# Reshaping a minibinder for an ASCH domain-containing protein

The target is an ASCH domain-containing protein, represented by this sequence: MVFLFKDFHMAPILRGEKTQTRRLHKHPRRVGSIHQCRTTLFGQPFARIRIKRVWQERLCDISVEDALAEGGYTPEEYIRGMLEMHEKRGLQRTDLVWCYEFEVV

The starting minibinder is: GFDYSKALDKLSKKDKRVAKYILKYISDDQMRTILKGYEDGFEAVMIRVIRKVVDKFYKEDRHKTGYSYSQAMKLFMRFMELAIFAIIGPDESV

Here is the predicted structure of the unmutated complex.
Amino acid sequence: MVFLFKDFHMAPILRGEKTQTRRLHKHPRRVGSIHQCRTTLFGQPFARIRIKRVWQERLCDISVEDALAEGGYTPEEYIRGMLEMHEKRGLQRTDLVWCYEFEVV
Amino acid sequence: GFDYSKALDKLSKKDKRVAKYILKYISDDQMRTILKGYEDGFEAVMIRVIRKVVDKFYKEDRHKTGYSYSQAMKLFMRFMELAIFAIIGPDESV
């Protein structure tokens, strides 16, 4: 199972600045598991990450600190971006999302 | 069926023509299997279906395009990524 990231997140992940990601997938990754990070579905990985923490929360409940860990966002910027990105899926502010804290290995 | 037009429009003119030939060999059931494999995280299932489609294209229509098997497989894997993202969106974060 791989994690897809935007190209501009590669460097922040490798520098340890981006340490969280939120996903809409059904099946959470387990704490301690290791995953490839890719910018394309079938491409070569740019990193490997270990999952340190897994939780669920409503999208709208993202904290200031967690929005920074997602990529230097404010909570409002993060929420708006996620709603726009996942419009086809019908994502709502109050929907539960899977949250991951991770480290590069 | 599925609407592949947005994904096709992202390809070069040459690649688009070849992808259209390969698309003749994918059924709606096969595409549903690929989409479920993506949602469930089963890359091997996705690749297995993609290989079956390209195998059939290559056996029956390879002469129409001039692409090698390797070229057709690489193209169709890239095309399937584009199609999946157009149909259900990537599982990405901002």

Every structure and outcome here comes from a computer prediction, and none is measured in the lab.

## 1. What do Y38R and G41Y do to the starting binder?

This mutant is expected to be a weaker binder. In helix 3, arginine rests on target L41 as tyrosine did. The new loop tyrosine reaches target M1, H25 and R29 and hydrogen bonds to H25, but binder D91 loses its hydrogen bonds to target L24 and H25. The tyrosine may be competing with an existing contact.

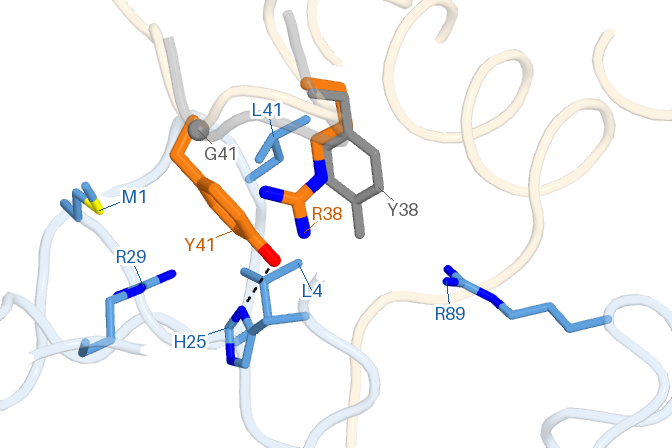
G41Y and Y38R near target M1, H25, R29 and L41, with old side chains gray, new ones orange and target residues blue. Here and below, any dashes link polar atoms that lie close in one sampled model; the text follows the consensus of the predictions, so the two can differ.

## 2. How does the binder take D40N and S93F?

By the model, it is less likely to bind. Position 40 in helix 3 only grazes the target either way. In the C-terminal tail, S93 hydrogen bonds to target E70 and Y78, whereas phenylalanine leans on target M82, suggesting that a polar site has lost its partner. The starting design remains the incumbent, the best so far.

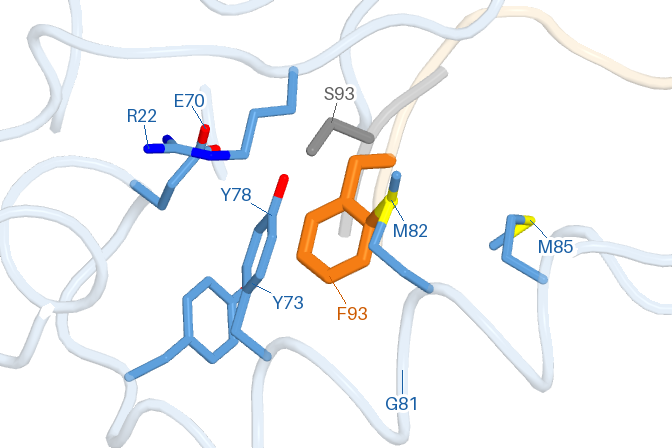
S93F beside target E70, Y78 and M82.

## 3. What if G41Y is paired with E81I?

The pair makes binding far less likely, by the model. In the incumbent, E81 of helix 5 lies against target T40 and L41 and hydrogen bonds to the L41 backbone, which an isoleucine side chain cannot do. That loss may matter, but the mutant cannot be placed reliably, so its contacts are unknown.

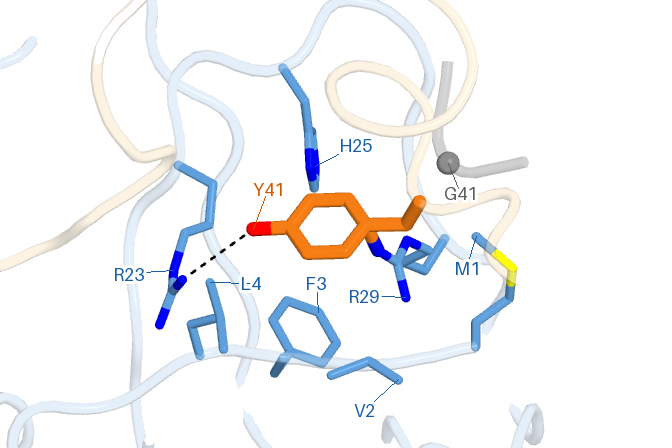
G41Y with target M1, H25 and R29.

## 4. Where do Y38L, P90E and E92Y lead?

They give what is expected to be a weaker binder. L38 touches more of the target, E90 forms salt bridges with target R23 and R29, and Y92 lies along target L4, F5 and K6. However, the binder shifts, and its salt bridges to target K6 and R38 disappear. The new contacts apparently fail to repay those losses.

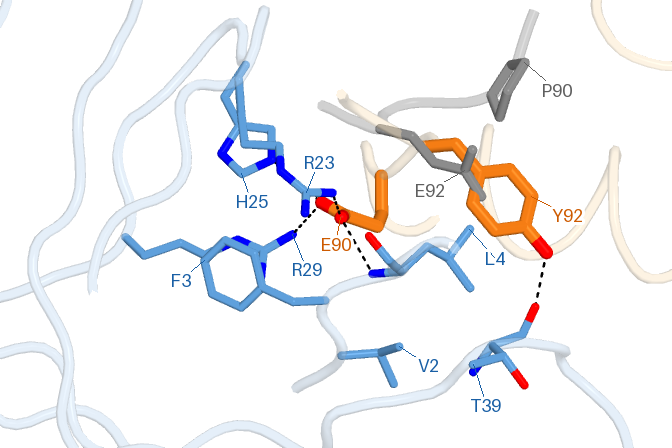
E92Y and P90E among target L4, R23, H25, R29 and T39.

## 5. What comes of D40E, F42N and S93D?

This mutant is expected to be a stronger binder and becomes the incumbent. Binder E40 and N42 make no lasting target contact. D93 keeps serine's hydrogen bond to target Y78, adds others to target T21 and the R22 backbone, and forms a salt bridge with target K18. This network plausibly outweighs the nearby negative charge of target E70, though the three substitutions are not tested separately.

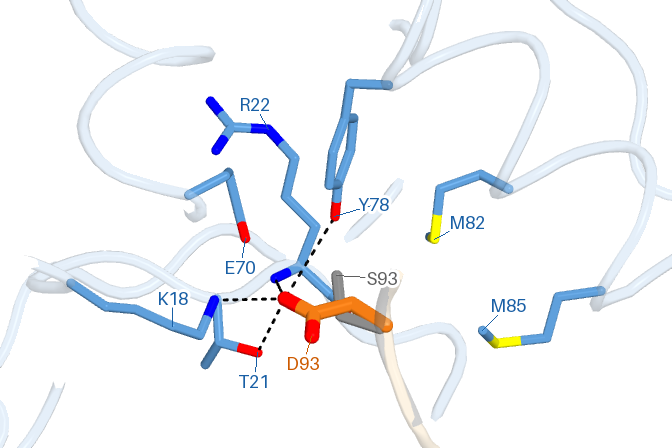
S93D with target K18, T21, R22, E70 and Y78.

## 6. How do E39F, E81S and D91S fare together?

By the model, the mutant is much less likely to bind, and no dependable arrangement emerges. Binder E39 has no steady partner in the incumbent, but E81 bonds to the backbone of target L41, and D91 grips target R23, L24 and H25. Serine may be too short to replace either acid.

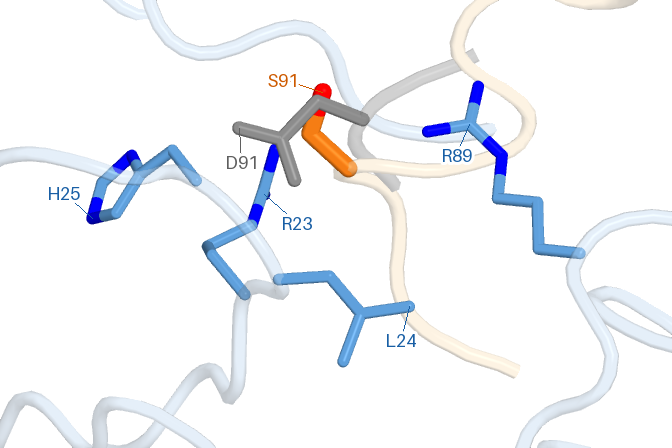
D91S next to target R23, L24 and H25.

## 7. What happens with D29N, G41E and I92 in place of E92 (E92I)?

The result is more likely to bind, by the model, and all three substitutions carry forward. I92 gives up a salt bridge to target K6 but extends its packing from target L4 to F5, K6 and M85, a largely nonpolar surface. In its loop, E41 gains a salt bridge to target R29, while binder N29 stays out of contact. Either the packing or the new charge pair could explain the gain.

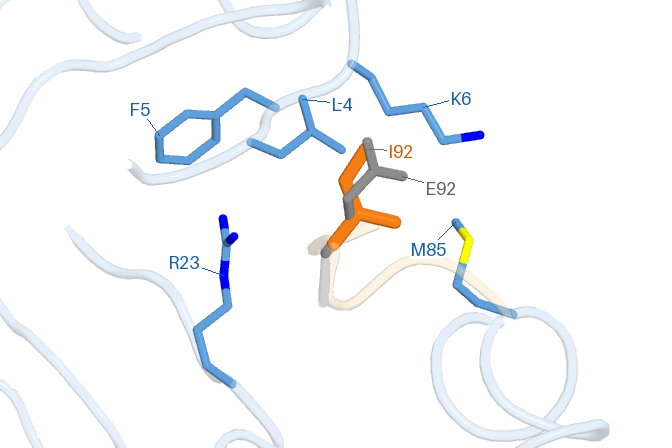
E92I against target L4, F5, K6 and M85.

## 8. Do M77K, M80I and P90L change the picture?

They yield a new incumbent that is expected to be a stronger binder. In helix 5, K77 still touches target F42, presumably through its hydrocarbon stem, and I80 now joins it. In the tail, L90 reaches target L4, where proline only brushed target H86 and R89. Binder E39 also pairs with target R89. Better coverage of nonpolar side chains probably contributes.

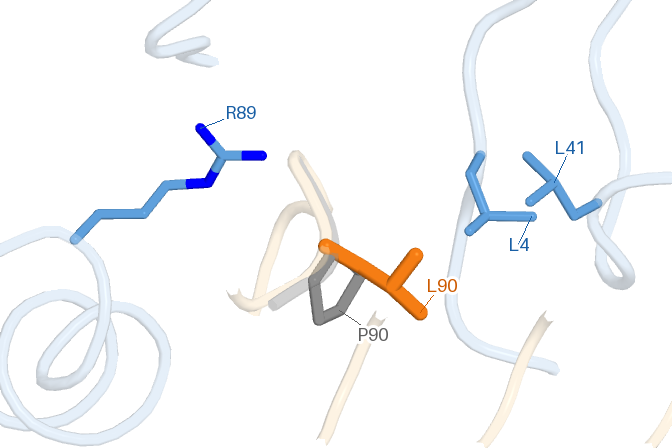
P90L with target L4, L41 and R89.

## 9. What is the effect of E60Y and I92T?

The mutant is about as likely to bind, by the model, so the incumbent stays. Position 60 in helix 4 makes no steady contact. T92 keeps target L4 and M85, lets go of F5 and K6, and hydrogen bonds to the L4 backbone. The new polar contact may offset the reduced packing.

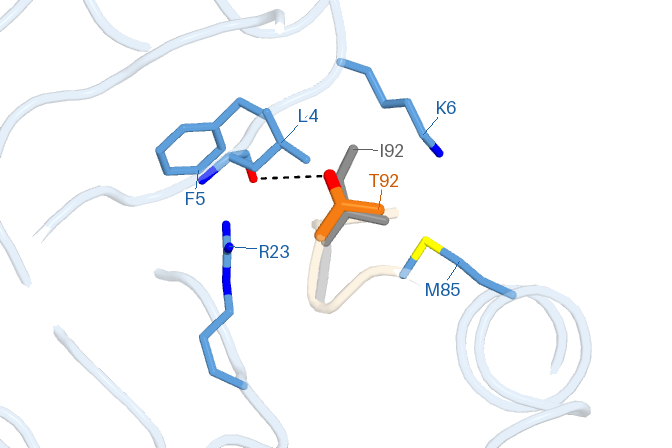
I92T alongside target L4, F5, K6 and M85.

## 10. What about I88L, L90F and V94Y?

A weaker binder is expected. Position 88 remains marginal, and F90 repeats leucine's contacts. At the tail's tip, Y94 keeps most of valine's partners but loses target M85, while binder E39 loses its salt bridge to target R89. The larger rings appear to add bulk without finding new partners.

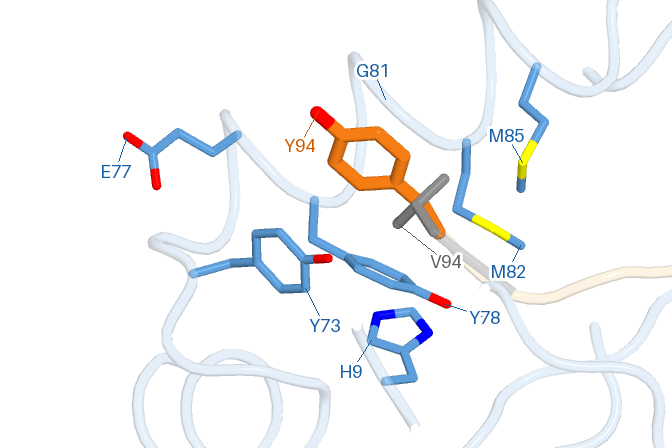
V94Y amid target Y73, Y78, G81, M82 and M85.

## 11. How does the design respond to E43Y and D93Q?

It becomes far less likely to bind, by the model, with no trustworthy docking to inspect. In the incumbent, E43 of helix 4 pairs with target R38, and D93 with target K18. Neither neutral replacement can form a salt bridge, which is a plausible cause.

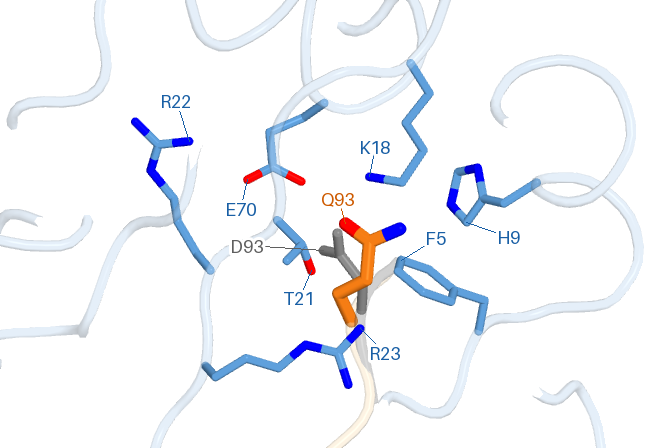
D93Q near target K18, T21, R22 and E70.

## 12. What follows from E81T, I88Y and G89D?

This mutant is expected to be a much weaker binder. T81 still touches target L41 but loses the bond to its backbone and the contact with T40. Y88 finds target M1 and D89 pairs with target R89, yet binder E39 and E41 both lose their salt bridges. Threonine probably lacks glutamate's reach, although the losses are spread over several sites.

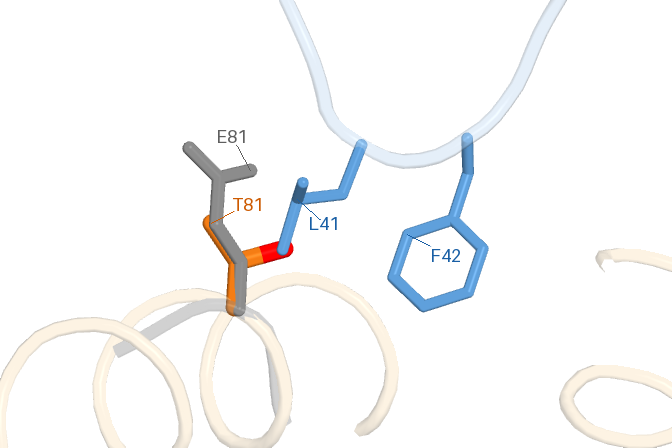
E81T by target L41 and F42, with the old binder laid onto the new pose.

## 13. Where do I50E, I92E and D93Q leave the binder?

By the model, they leave it far less likely to bind, and its position on the target is unresolved. Charges replace the isoleucine of helix 4 that touches target F42 and the tail isoleucine on target L4 and F5. Meanwhile, position 93 loses the charge that pairs with target K18. Any of these could be costly.

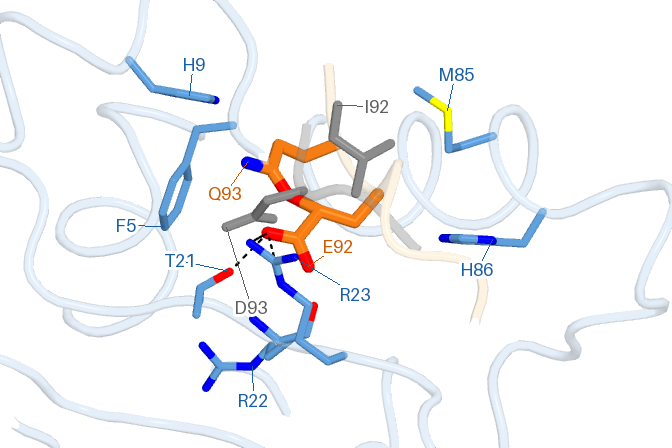
D93Q and I92E with target F5, T21, R22 and M85.

## 14. How do I88Y, G89E and V94M play out?

The combination is expected to be a far weaker binder. Y88 hardly reaches the target, E89 lacks glycine's backbone hydrogen bond to target R89, and M94 keeps valine's contacts except target M85. The salt bridges of binder E39 and E41 also vanish. As in mutant 12, changing the junction of helix 5 and the tail may disturb the fit, perhaps because glycine's flexibility is useful there.

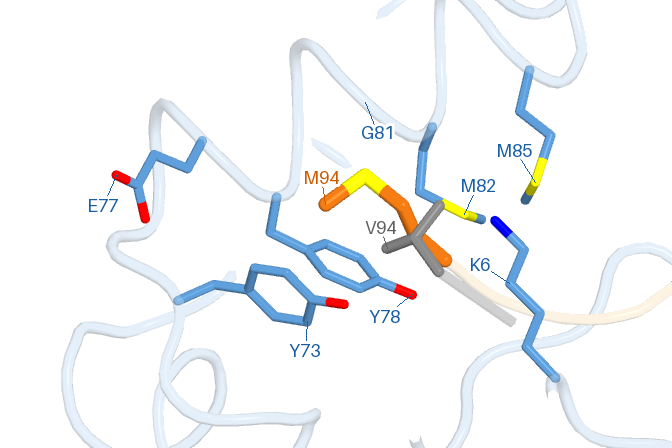
V94M beside target Y73, Y78, M82 and M85.

## 15. What do I80V, E81I and D93S bring?

Binding is much less likely, by the model. The shorter V80 nearly loses target F42. I81 touches target L41 and F42 but drops the hydrogen bond to the L41 backbone. S93 bonds to target E70 and Y78, without aspartate's links to K18 and T21. Two separate anchors seem to loosen at once.

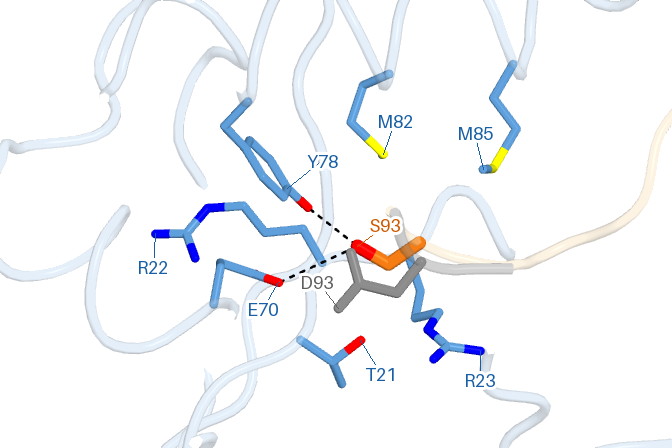
D93S among target T21, R22, E70 and Y78.

## 16. Does the trio E41M, I47L and V94I make a difference?

It does, as the mutant is expected to be a weaker binder. L47 and I94 keep their predecessors' partners, while M41 touches target R29 but cannot form a salt bridge. Binder F85 and I92 also slip off target M85. The missing charge pair and the looser packing are both candidate explanations.

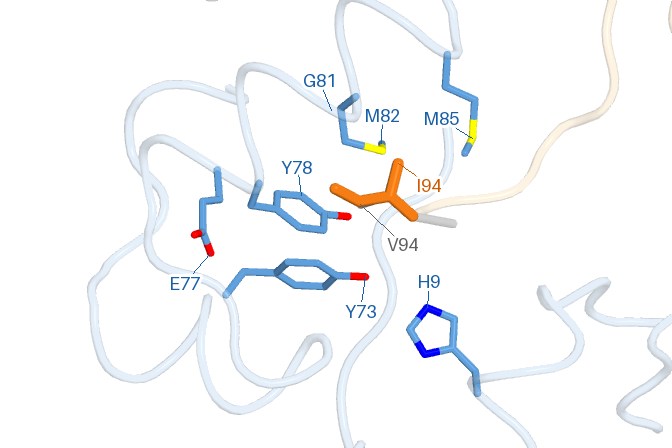
V94I with target Y73, Y78, G81, M82 and M85.

## 17. What if V94M comes with F85D?

This mutant is expected to be a stronger binder and takes over as the incumbent. M94 retains all of valine's contacts and adds target E77, suggesting that its long, flexible chain fills the site better. In helix 5, D85 gives up phenylalanine's contact with target M85 and only skims target K88, so the contacts reveal no clear benefit there. V94M also appears in mutant 14, a reminder that it does not decide the outcome alone.

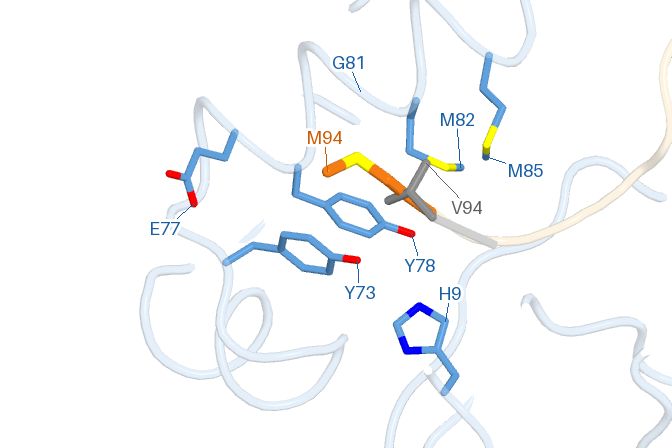
V94M against target Y73, E77, Y78, M82 and M85.

## 18. How does the tail handle I92V, D93Y and M94L?

With these, the design is far less likely to bind, by the model. V92 loses target M85 and H86. Y93 leaves the polar site at target K18, T21 and Y78 for R23, L24, M82 and H86, and L94 loses the backbone hydrogen bonds to target H9 and Y73. The bulky tyrosine may be levering the tail out of place.

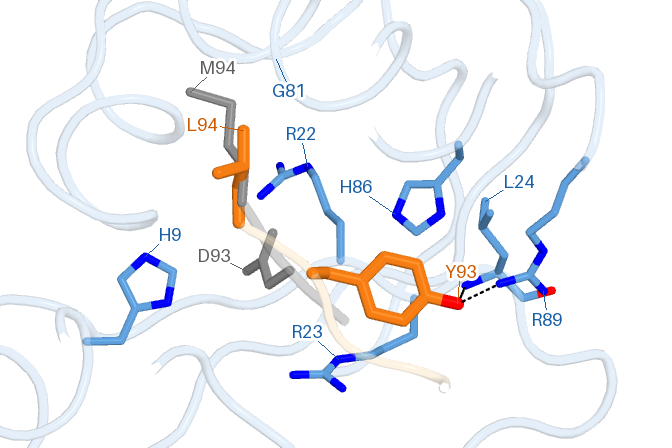
D93Y and M94L near target H9, R23, L24, H86 and R89.

## What does this target want from a binder?

The best design is mutant 17, which is expected to be a far stronger binder than the start. It carries D29N, D40E, G41E, F42N, M77K, M80I, F85D, P90L, E92I, S93D and V94M.

Its sequence is: GFDYSKALDKLSKKDKRVAKYILKYISDNQMRTILKGYEEENEAVMIRVIRKVVDKFYKEDRHKTGYSYSQAMKLFKRFIELAIDAIIGLDIDM

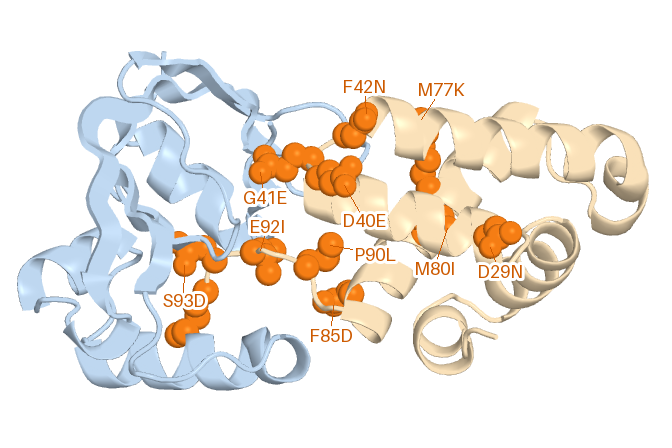
The whole final complex, with the target pale blue, the binder pale orange and side chains that differ from the start as orange spheres.

The predictions favor a tail that alternates nonpolar and acidic side chains. Binder L90 and I92 cover target L4, with threonine apparently tolerated at 92. D91 holds the target loop around L24 and H25, and D93 engages target K18, T21 and Y78. M94 nestles among target Y73, Y78, M82 and M85 while its backbone bonds to H9 and Y73.

They also favor a second anchor on target L41 and F42. Binder M46, I47, I50, K77 and I80 supply hydrocarbon around the F42 ring, while Y38 touches L41 and E81 bonds to its backbone. Acids at binder positions 39, 41 and 43 pair with target R89, R29 and R38, respectively.

Substitutions always come in groups here, so advice on single positions is an inference. Still, every mutant that replaces binder E81, G89 or an established D93 is predicted to be far weaker. The predictions favor keeping those three, preserving the acids that face target arginines, and avoiding aromatic rings at positions 93 and 94.